The target, a DUF1934 domain-containing protein from Streptococcus: MQITIQNKIQIDDDVELIHETHTGDLVVKGDWLYLIYHNSEGEKVIIKLNTNELLMTRYSTPLTQLRLVAGSIGTASLPTPMGVQRLVTNSRAFNLSASQQTVLVSYDLLPSPEAQQPFASYELHISWQK

The starting binder, a helical miniprotein: RIRERFGGDSLSGQEAFVLVRRSVFQDEPDEEFNEETLRELIELFVEFFEEHGVDDEEFKEIKKEVKDLENLSRETLKEILKRLMKLLLTHFPR

Here is the predicted structure of the unmutated complex.
Amino acid sequence: MQITIQNKIQIDDDVELIHETHTGDLVVKGDWLYLIYHNSEGEKVIIKLNTNELLMTRYSTPLTQLRLVAGSIGTASLPTPMGVQRLVTNSRAFNLSASQQTVLVSYDLLPSPEAQQPFASYELHISWQK
Amino acid sequence: RIRERFGGDSLSGQEAFVLVRRSVFQDEPDEEFNEETLRELIELFVEFFEEHGVDDEEFKEIKKEVKDLENLSRETLKEILKRLMKLLLTHFPR
């Protein structure tokens, strides 16, 4: 199984483009899809998703977690040099296509639900195919 | 700790993170980020990335640039810290 992650990341006026390809597994359990791979640092990553939400867990020390909820507020736990940051996500678009084997999520990362300016904005595209 | 370097106020790790993000991505004066503080922040980020085994070409270039950290201008130190912060914010989708 080939898992492709593309992310367009905007931080103020700066844009970063991420393109990663991983060999991994797809597990289907009820309404949930599980994408499982090891990243380039050898850490296990589990992406659990359905039509309403996506939870990415990177098994770093401490854990990195990202929860995206369709059209709504989610959460992020991000290890940083200043400790684990508990941030908020706001997902503006969330589209899972079973026929295309893709999920697209546009979201903002914020310090709180009330924040006027995001830390960064992301256009996340994940695809999987044999 | 970063909290100790940011004065006597009870800054949380998140408040310190917010302050660093705003300082390096916005063109605003910040008396709390003198050259000594910038050097310490850069060292903290570099140590963090090394501990997590980050194998990234931009990080490798940053490590070469900071070999002579004491001789870098305030503007160069801010640019380096901005690059480190940007790297941190791009690690989410991994």

The site spans several target strands and their loops. Binder helices 2 and 3 surround the target's Thr80, Pro81 and Met82, with helix 2 also reaching Phe119. Helix 5 lies against the target's Ile11 and Leu78 and pairs lysines with Asp14 and Glu16. All structures and binding effects described here are predictions, not measurements.

In the first design, Met85Phe keeps predicted binding steady. Neither side chain at this helix 5 position makes lasting contact with the target, and the change is set aside.

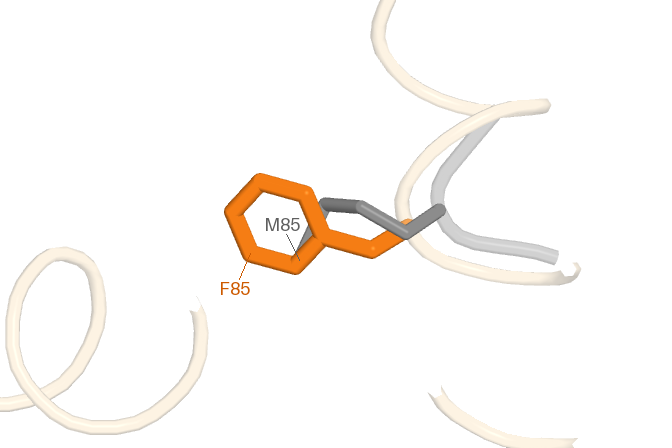
Met85Phe, with the old side chain gray and the new one orange; target residues, blue in close-ups, are too distant to appear. The close-ups each come from a single predicted structure, whose polar contacts are dashed; some don't hold up in repeat predictions, and the text doesn't count them.

Computed for Asp55Glu: essentially unaltered binding. This binder loop residue only grazes the target's Glu41 at either length, so the starting design stays.

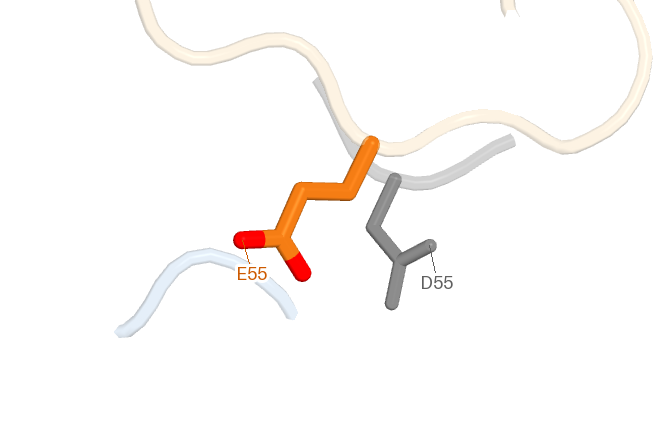
Asp55Glu, with no target residue near enough to draw.

The Lys82Arg variant, also built from the starting design, is predicted to be neither stronger nor weaker. Either positive side chain reaches from helix 5 to form a salt bridge with the target's Asp14. Lysine stays.

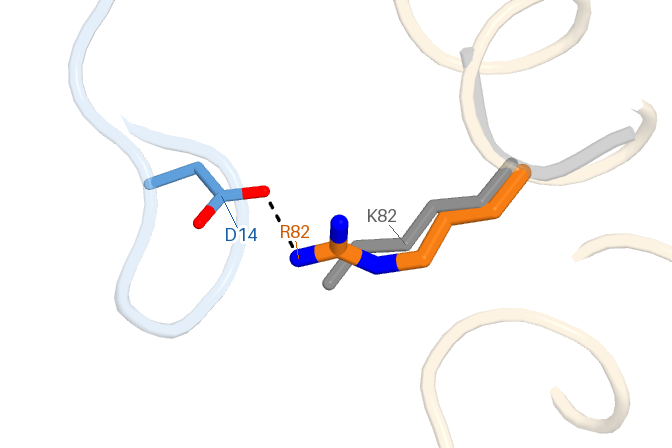
Lys82Arg with the target's Asp14.

Where Phe25Tyr/Leu44Arg/Phe48Tyr is made, modelled affinity is preserved. On the binder, Tyr48 adds a hydrogen bond to the backbone of target Pro79, and Tyr25 extends to target Asp12. However, Arg44 largely gives up leucine's contact with target Pro81, and the salt bridges to target Asp14 disappear. Gains and losses may cancel, and the set is dropped.

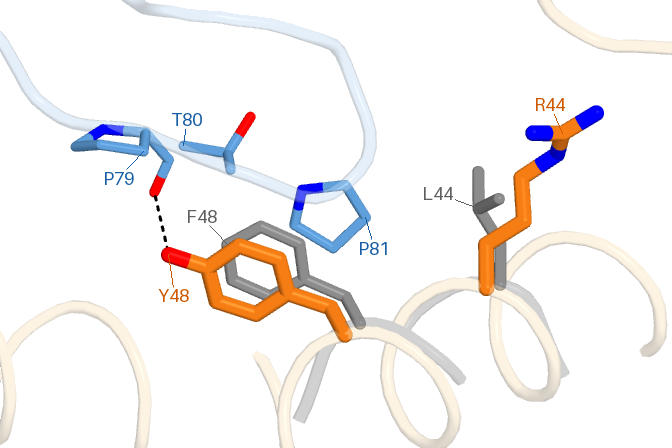
Phe48Tyr and Leu44Arg with the target's Pro79, Thr80 and Pro81.

Here Pro93Phe raises predicted binding. Proline, in the binder's tail, only brushes the target's Met56. Phenylalanine settles among the target's Thr64, Leu66, Ala76, Leu78, Leu109 and Tyr122, and its backbone hydrogen-bonds to Asn7. Burying a ring in this largely nonpolar pocket probably explains the gain, and this becomes the best design so far.

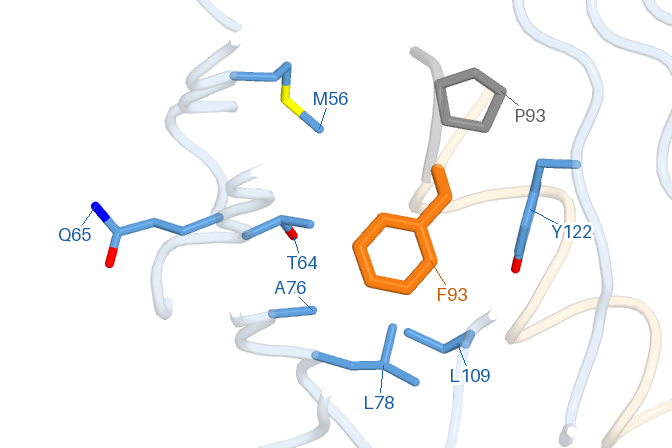
Pro93Phe with target residues including Thr64, Ala76, Leu78, Leu109 and Tyr122.

Computed for Arg21Tyr: about the same binding as the best design so far. From helix 2, both residues lie against the target's Phe119 and hydrogen-bond to its backbone, suggesting that positive charge is dispensable here. Arginine is retained.

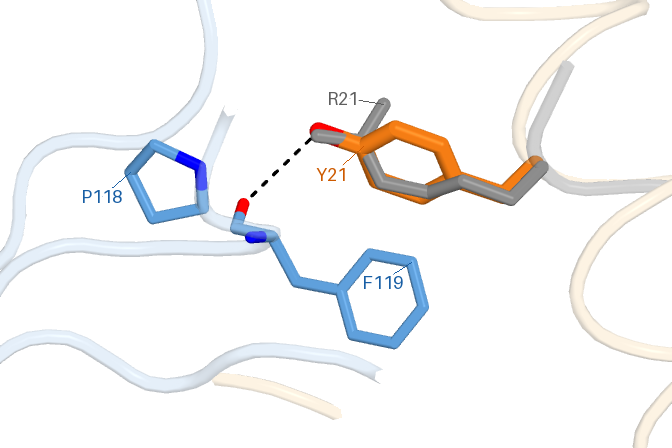
Arg21Tyr with the target's Pro118 and Phe119.

The Phe6Met/Phe45Met/Phe93Tyr variant is predicted to be the weaker binder and is discarded. Binder position 6 has no stable contact either way, while Met45 in helix 3 loses the target's Met82. Tyr93 gains hydrogen bonds to the backbone of target Ser77 and Leu78 but leaves Ala76. Burying its hydroxyl may be costly, though the three changes cannot be separated.

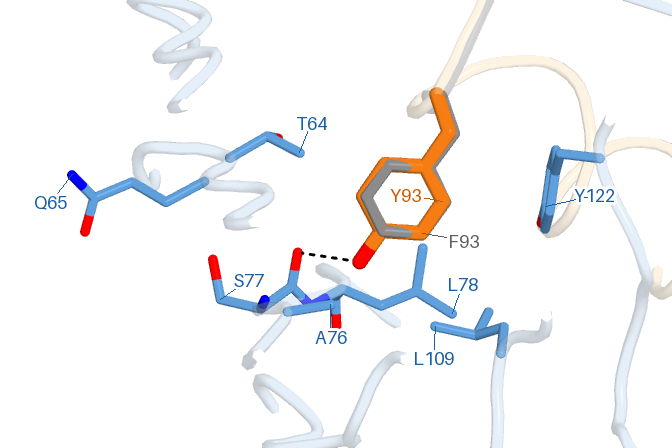
Phe93Tyr with target residues including Ala76, Ser77, Leu78 and Tyr122.

Where Gly53Asn/Asp55Asn/Arg94Glu is made, computed affinity holds level. Binder Asn53 stays peripheral, and Asn55 replaces a repulsion from the target's Glu41 with a backbone hydrogen bond. At the binder's tip, Glu94 still rests on target Ile18 but loses arginine's salt bridges to Glu20 and Glu41, putting like charge beside Glu20. These effects may offset each other, and none is kept.

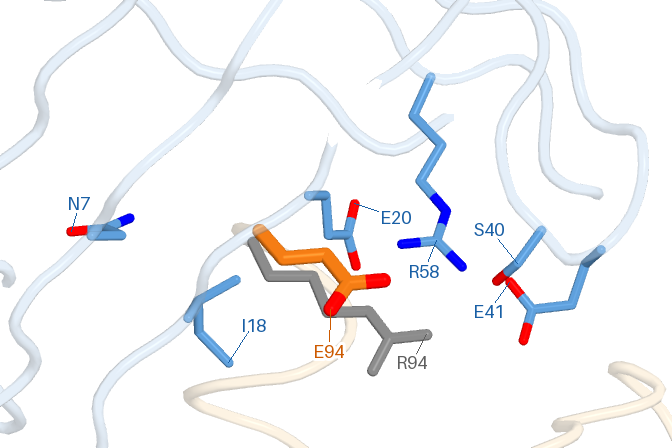
Arg94Glu with target residues including Ile18, Glu20 and Glu41.

Here Ala16Asp/Leu89Phe/Phe92Gly raises predicted binding, and all three changes are carried forward. In helix 5, Phe89 keeps leucine's contacts with the target's Ile11 and Phe119 and adds Leu78, Leu109 and Ala120. Gly92 gives up packing against target Leu78 and Pro79 but makes a backbone hydrogen bond to Arg58. Binder position 16 remains at the fringe. Removing one ring may make room for the other, although no single change can be credited.

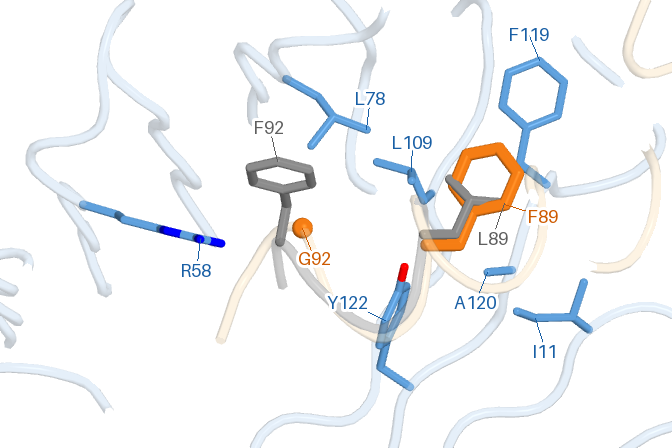
Leu89Phe and Phe92Gly with target residues including Ile11, Arg58, Leu78, Leu109 and Phe119.

Computed for Phe45Trp/Met85Phe: weaker binding, so the pair is dropped. Binder Trp45 covers the target's Pro81 and Met82 just as phenylalanine does, and position 85 still makes no lasting contact. Since Met85Phe alone is neutral in the starting design, tryptophan's bulk is the likelier cause.

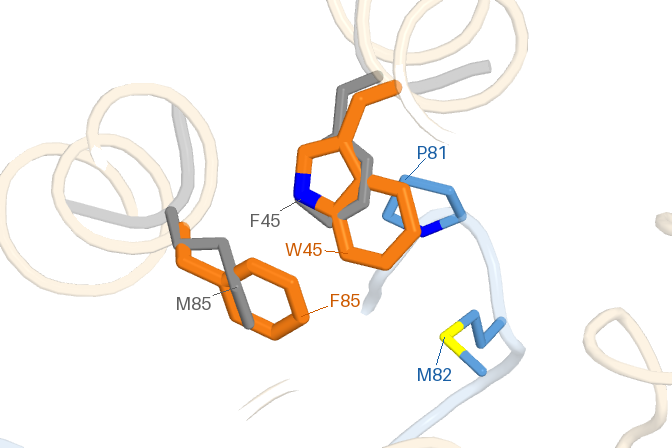
Phe45Trp and Met85Phe with the target's Pro81 and Met82.

The Phe17His/Lys82Arg/Phe89Leu variant is expected to bind more weakly than the best design so far and is set aside. In helix 2, Phe17 lies against the target's Thr80, Met82, Gln85 and Phe119, whereas the more polar histidine only skims Arg86. Binder Arg82 loses lysine's salt bridge, now to target Asp12, and Leu89 withdraws from target Leu78, Leu109 and Ala120. The whole binder shifts, plausibly because two aromatic anchors are gone.

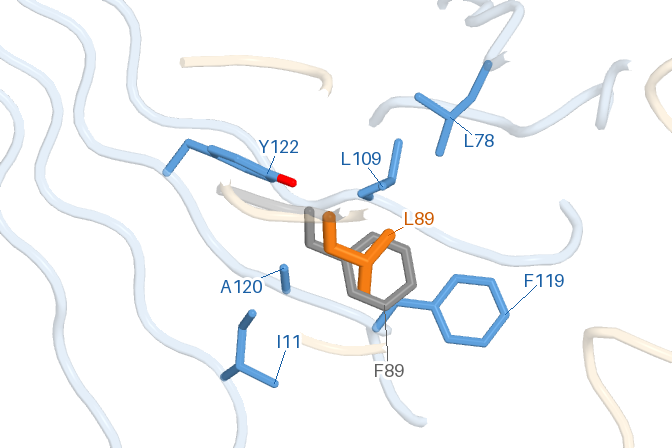
Phe89Leu with target residues including Ile11, Leu78, Leu109 and Phe119.

Where Gln14His/Val54Phe is made, predicted affinity climbs, giving a new best design so far. In helix 2, His14 keeps glutamine's hydrogen bond to the backbone of target Pro111, loses the one to Arg86, and lays its ring against that proline. Phe54, in a binder loop, has no stable target contact. The new packing may be responsible, but neither change is tried alone.

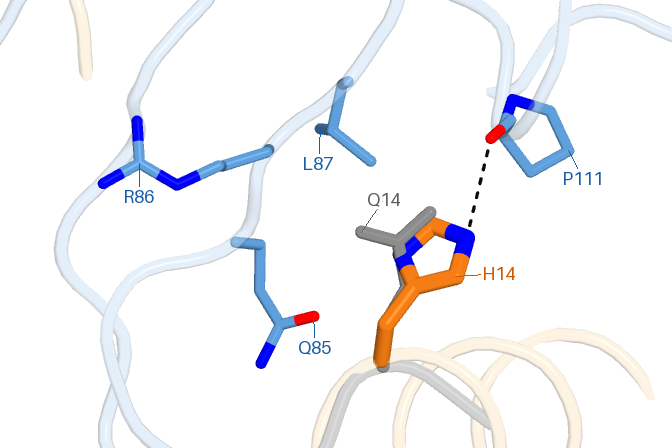
Gln14His with the target's Gln85, Arg86, Leu87 and Pro111.

Here Phe17Met/Arg94His lowers modelled binding and is not kept. Binder Met17 no longer reaches the target's Thr80. His94 gains a hydrogen bond to target Asn7 but loses the salt bridge to Glu20. An earlier design tolerates losing that bridge, which points tentatively to the missing ring at position 17.

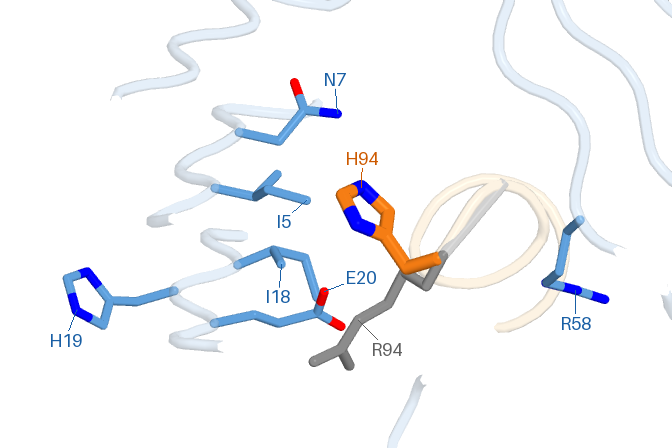
Arg94His with target residues including Asn7, Ile18, Glu20 and Arg58.

Computed for Asp30Tyr: weaker binding, so aspartate stays. This binder loop position makes no lasting target contact in either form. Some interactions rearrange elsewhere, but the contacts offer no clear explanation.

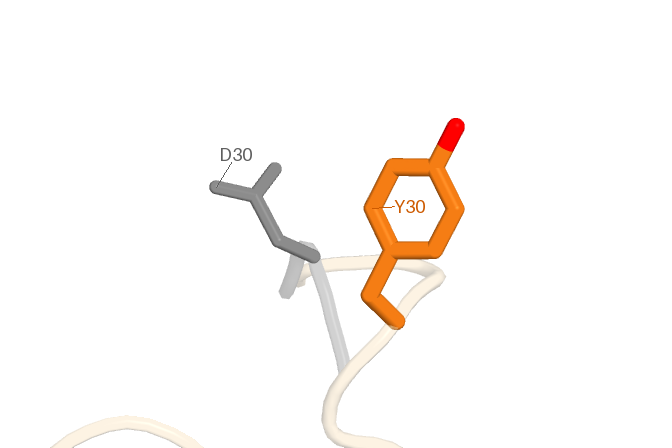
Asp30Tyr, with no target residue close enough to show.

The Arg21Leu variant is predicted to be the weaker binder and is discarded. Leucine still touches the target's Phe119, but its side chain cannot hydrogen-bond to that backbone. Arginine and tyrosine both can, so this position appears to need a long hydrogen-bond donor.

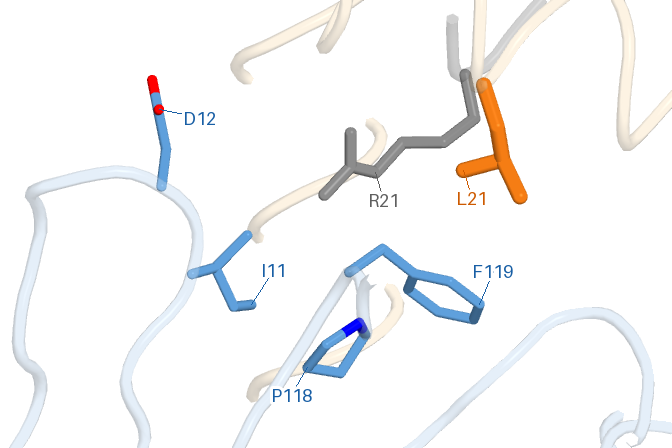
Arg21Leu with the target's Ile11, Asp12, Pro118 and Phe119.

Where Val20Thr/Leu44Ile is made, expected affinity slips, and the pair is dropped. In helix 2, Thr20 loses valine's contact with the target's Met82, while binder Ile44 still meets target Pro81. Binder His14 also parts from target Pro111. A hydroxyl may suit the greasy methionine poorly, though isoleucine's different shape could contribute.

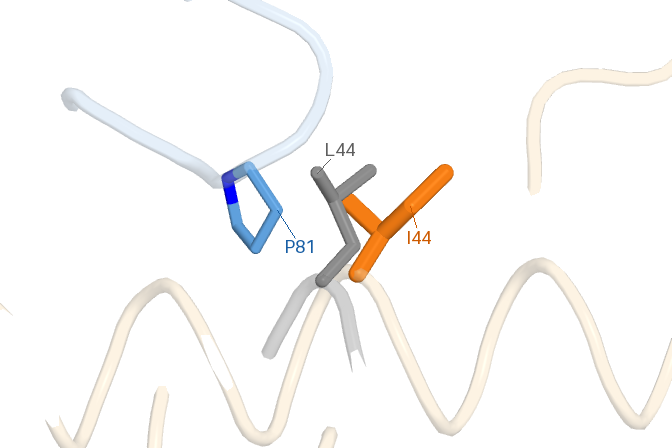
Leu44Ile with the target's Pro81.

Here Phe17Leu/Phe89Leu lowers predicted binding and is not adopted. Binder Leu17 loses the target's Thr80, and Leu89 touches target Ile11 in place of Leu109. Both remain nonpolar, which suggests that reach and shape matter at one or both positions.

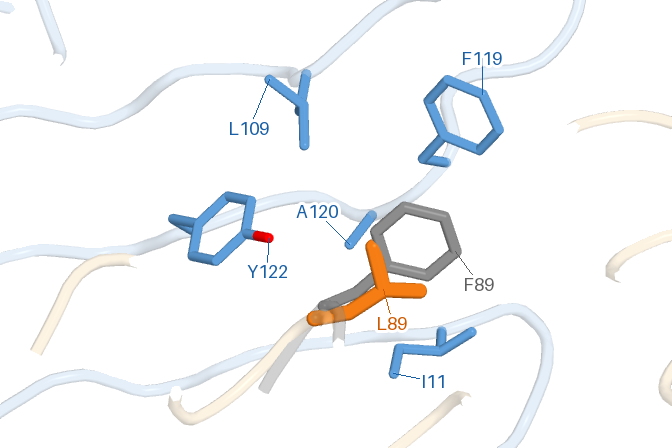
Phe89Leu with target residues including Ile11, Leu109 and Phe119.

The best design overall carries Gln14His/Ala16Asp/Val54Phe/Leu89Phe/Phe92Gly/Pro93Phe. It is predicted to bind far better than the start, through a confidently modelled interface.

Its sequence: RIRERFGGDSLSGHEDFVLVRRSVFQDEPDEEFNEETLRELIELFVEFFEEHGFDDEEFKEIKKEVKDLENLSRETLKEILKRLMKLLFTHGFR

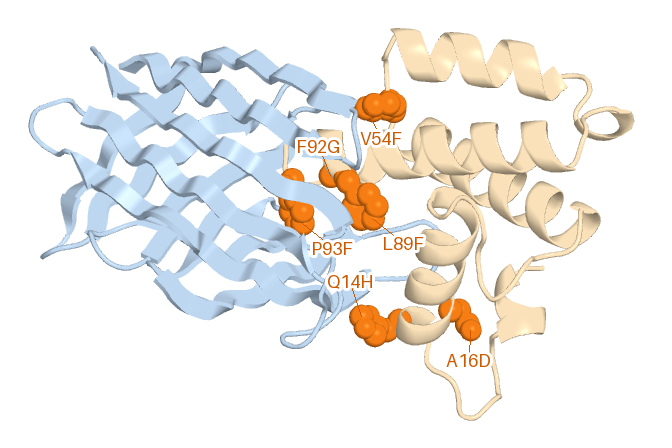
The final complex, with the target pale blue, the binder pale orange and the side chains that differ from the start as orange spheres.

For this target, the predictions most clearly favor phenylalanine at binder position 93, filling the pocket lined by the target's Leu66, Ala76, Leu78 and Leu109. They also favor Phe89, accompanied by Gly92, against target Leu109 and Phe119, and binder Phe17, Val20 and Phe45 around the target's Thr80 to Met82 loop. At the rim, they favor a long donor at binder position 21 for the backbone of target Phe119 and, less certainly, His14 against target Pro111. Individual salt bridges appear more negotiable.

The predictions argue against leucine at binder position 21 and tyrosine at 30. On the evidence of combined changes, they also discourage smaller or more polar residues at 17, 20 and 89, methionine or tryptophan at 45, and an added hydroxyl at 93.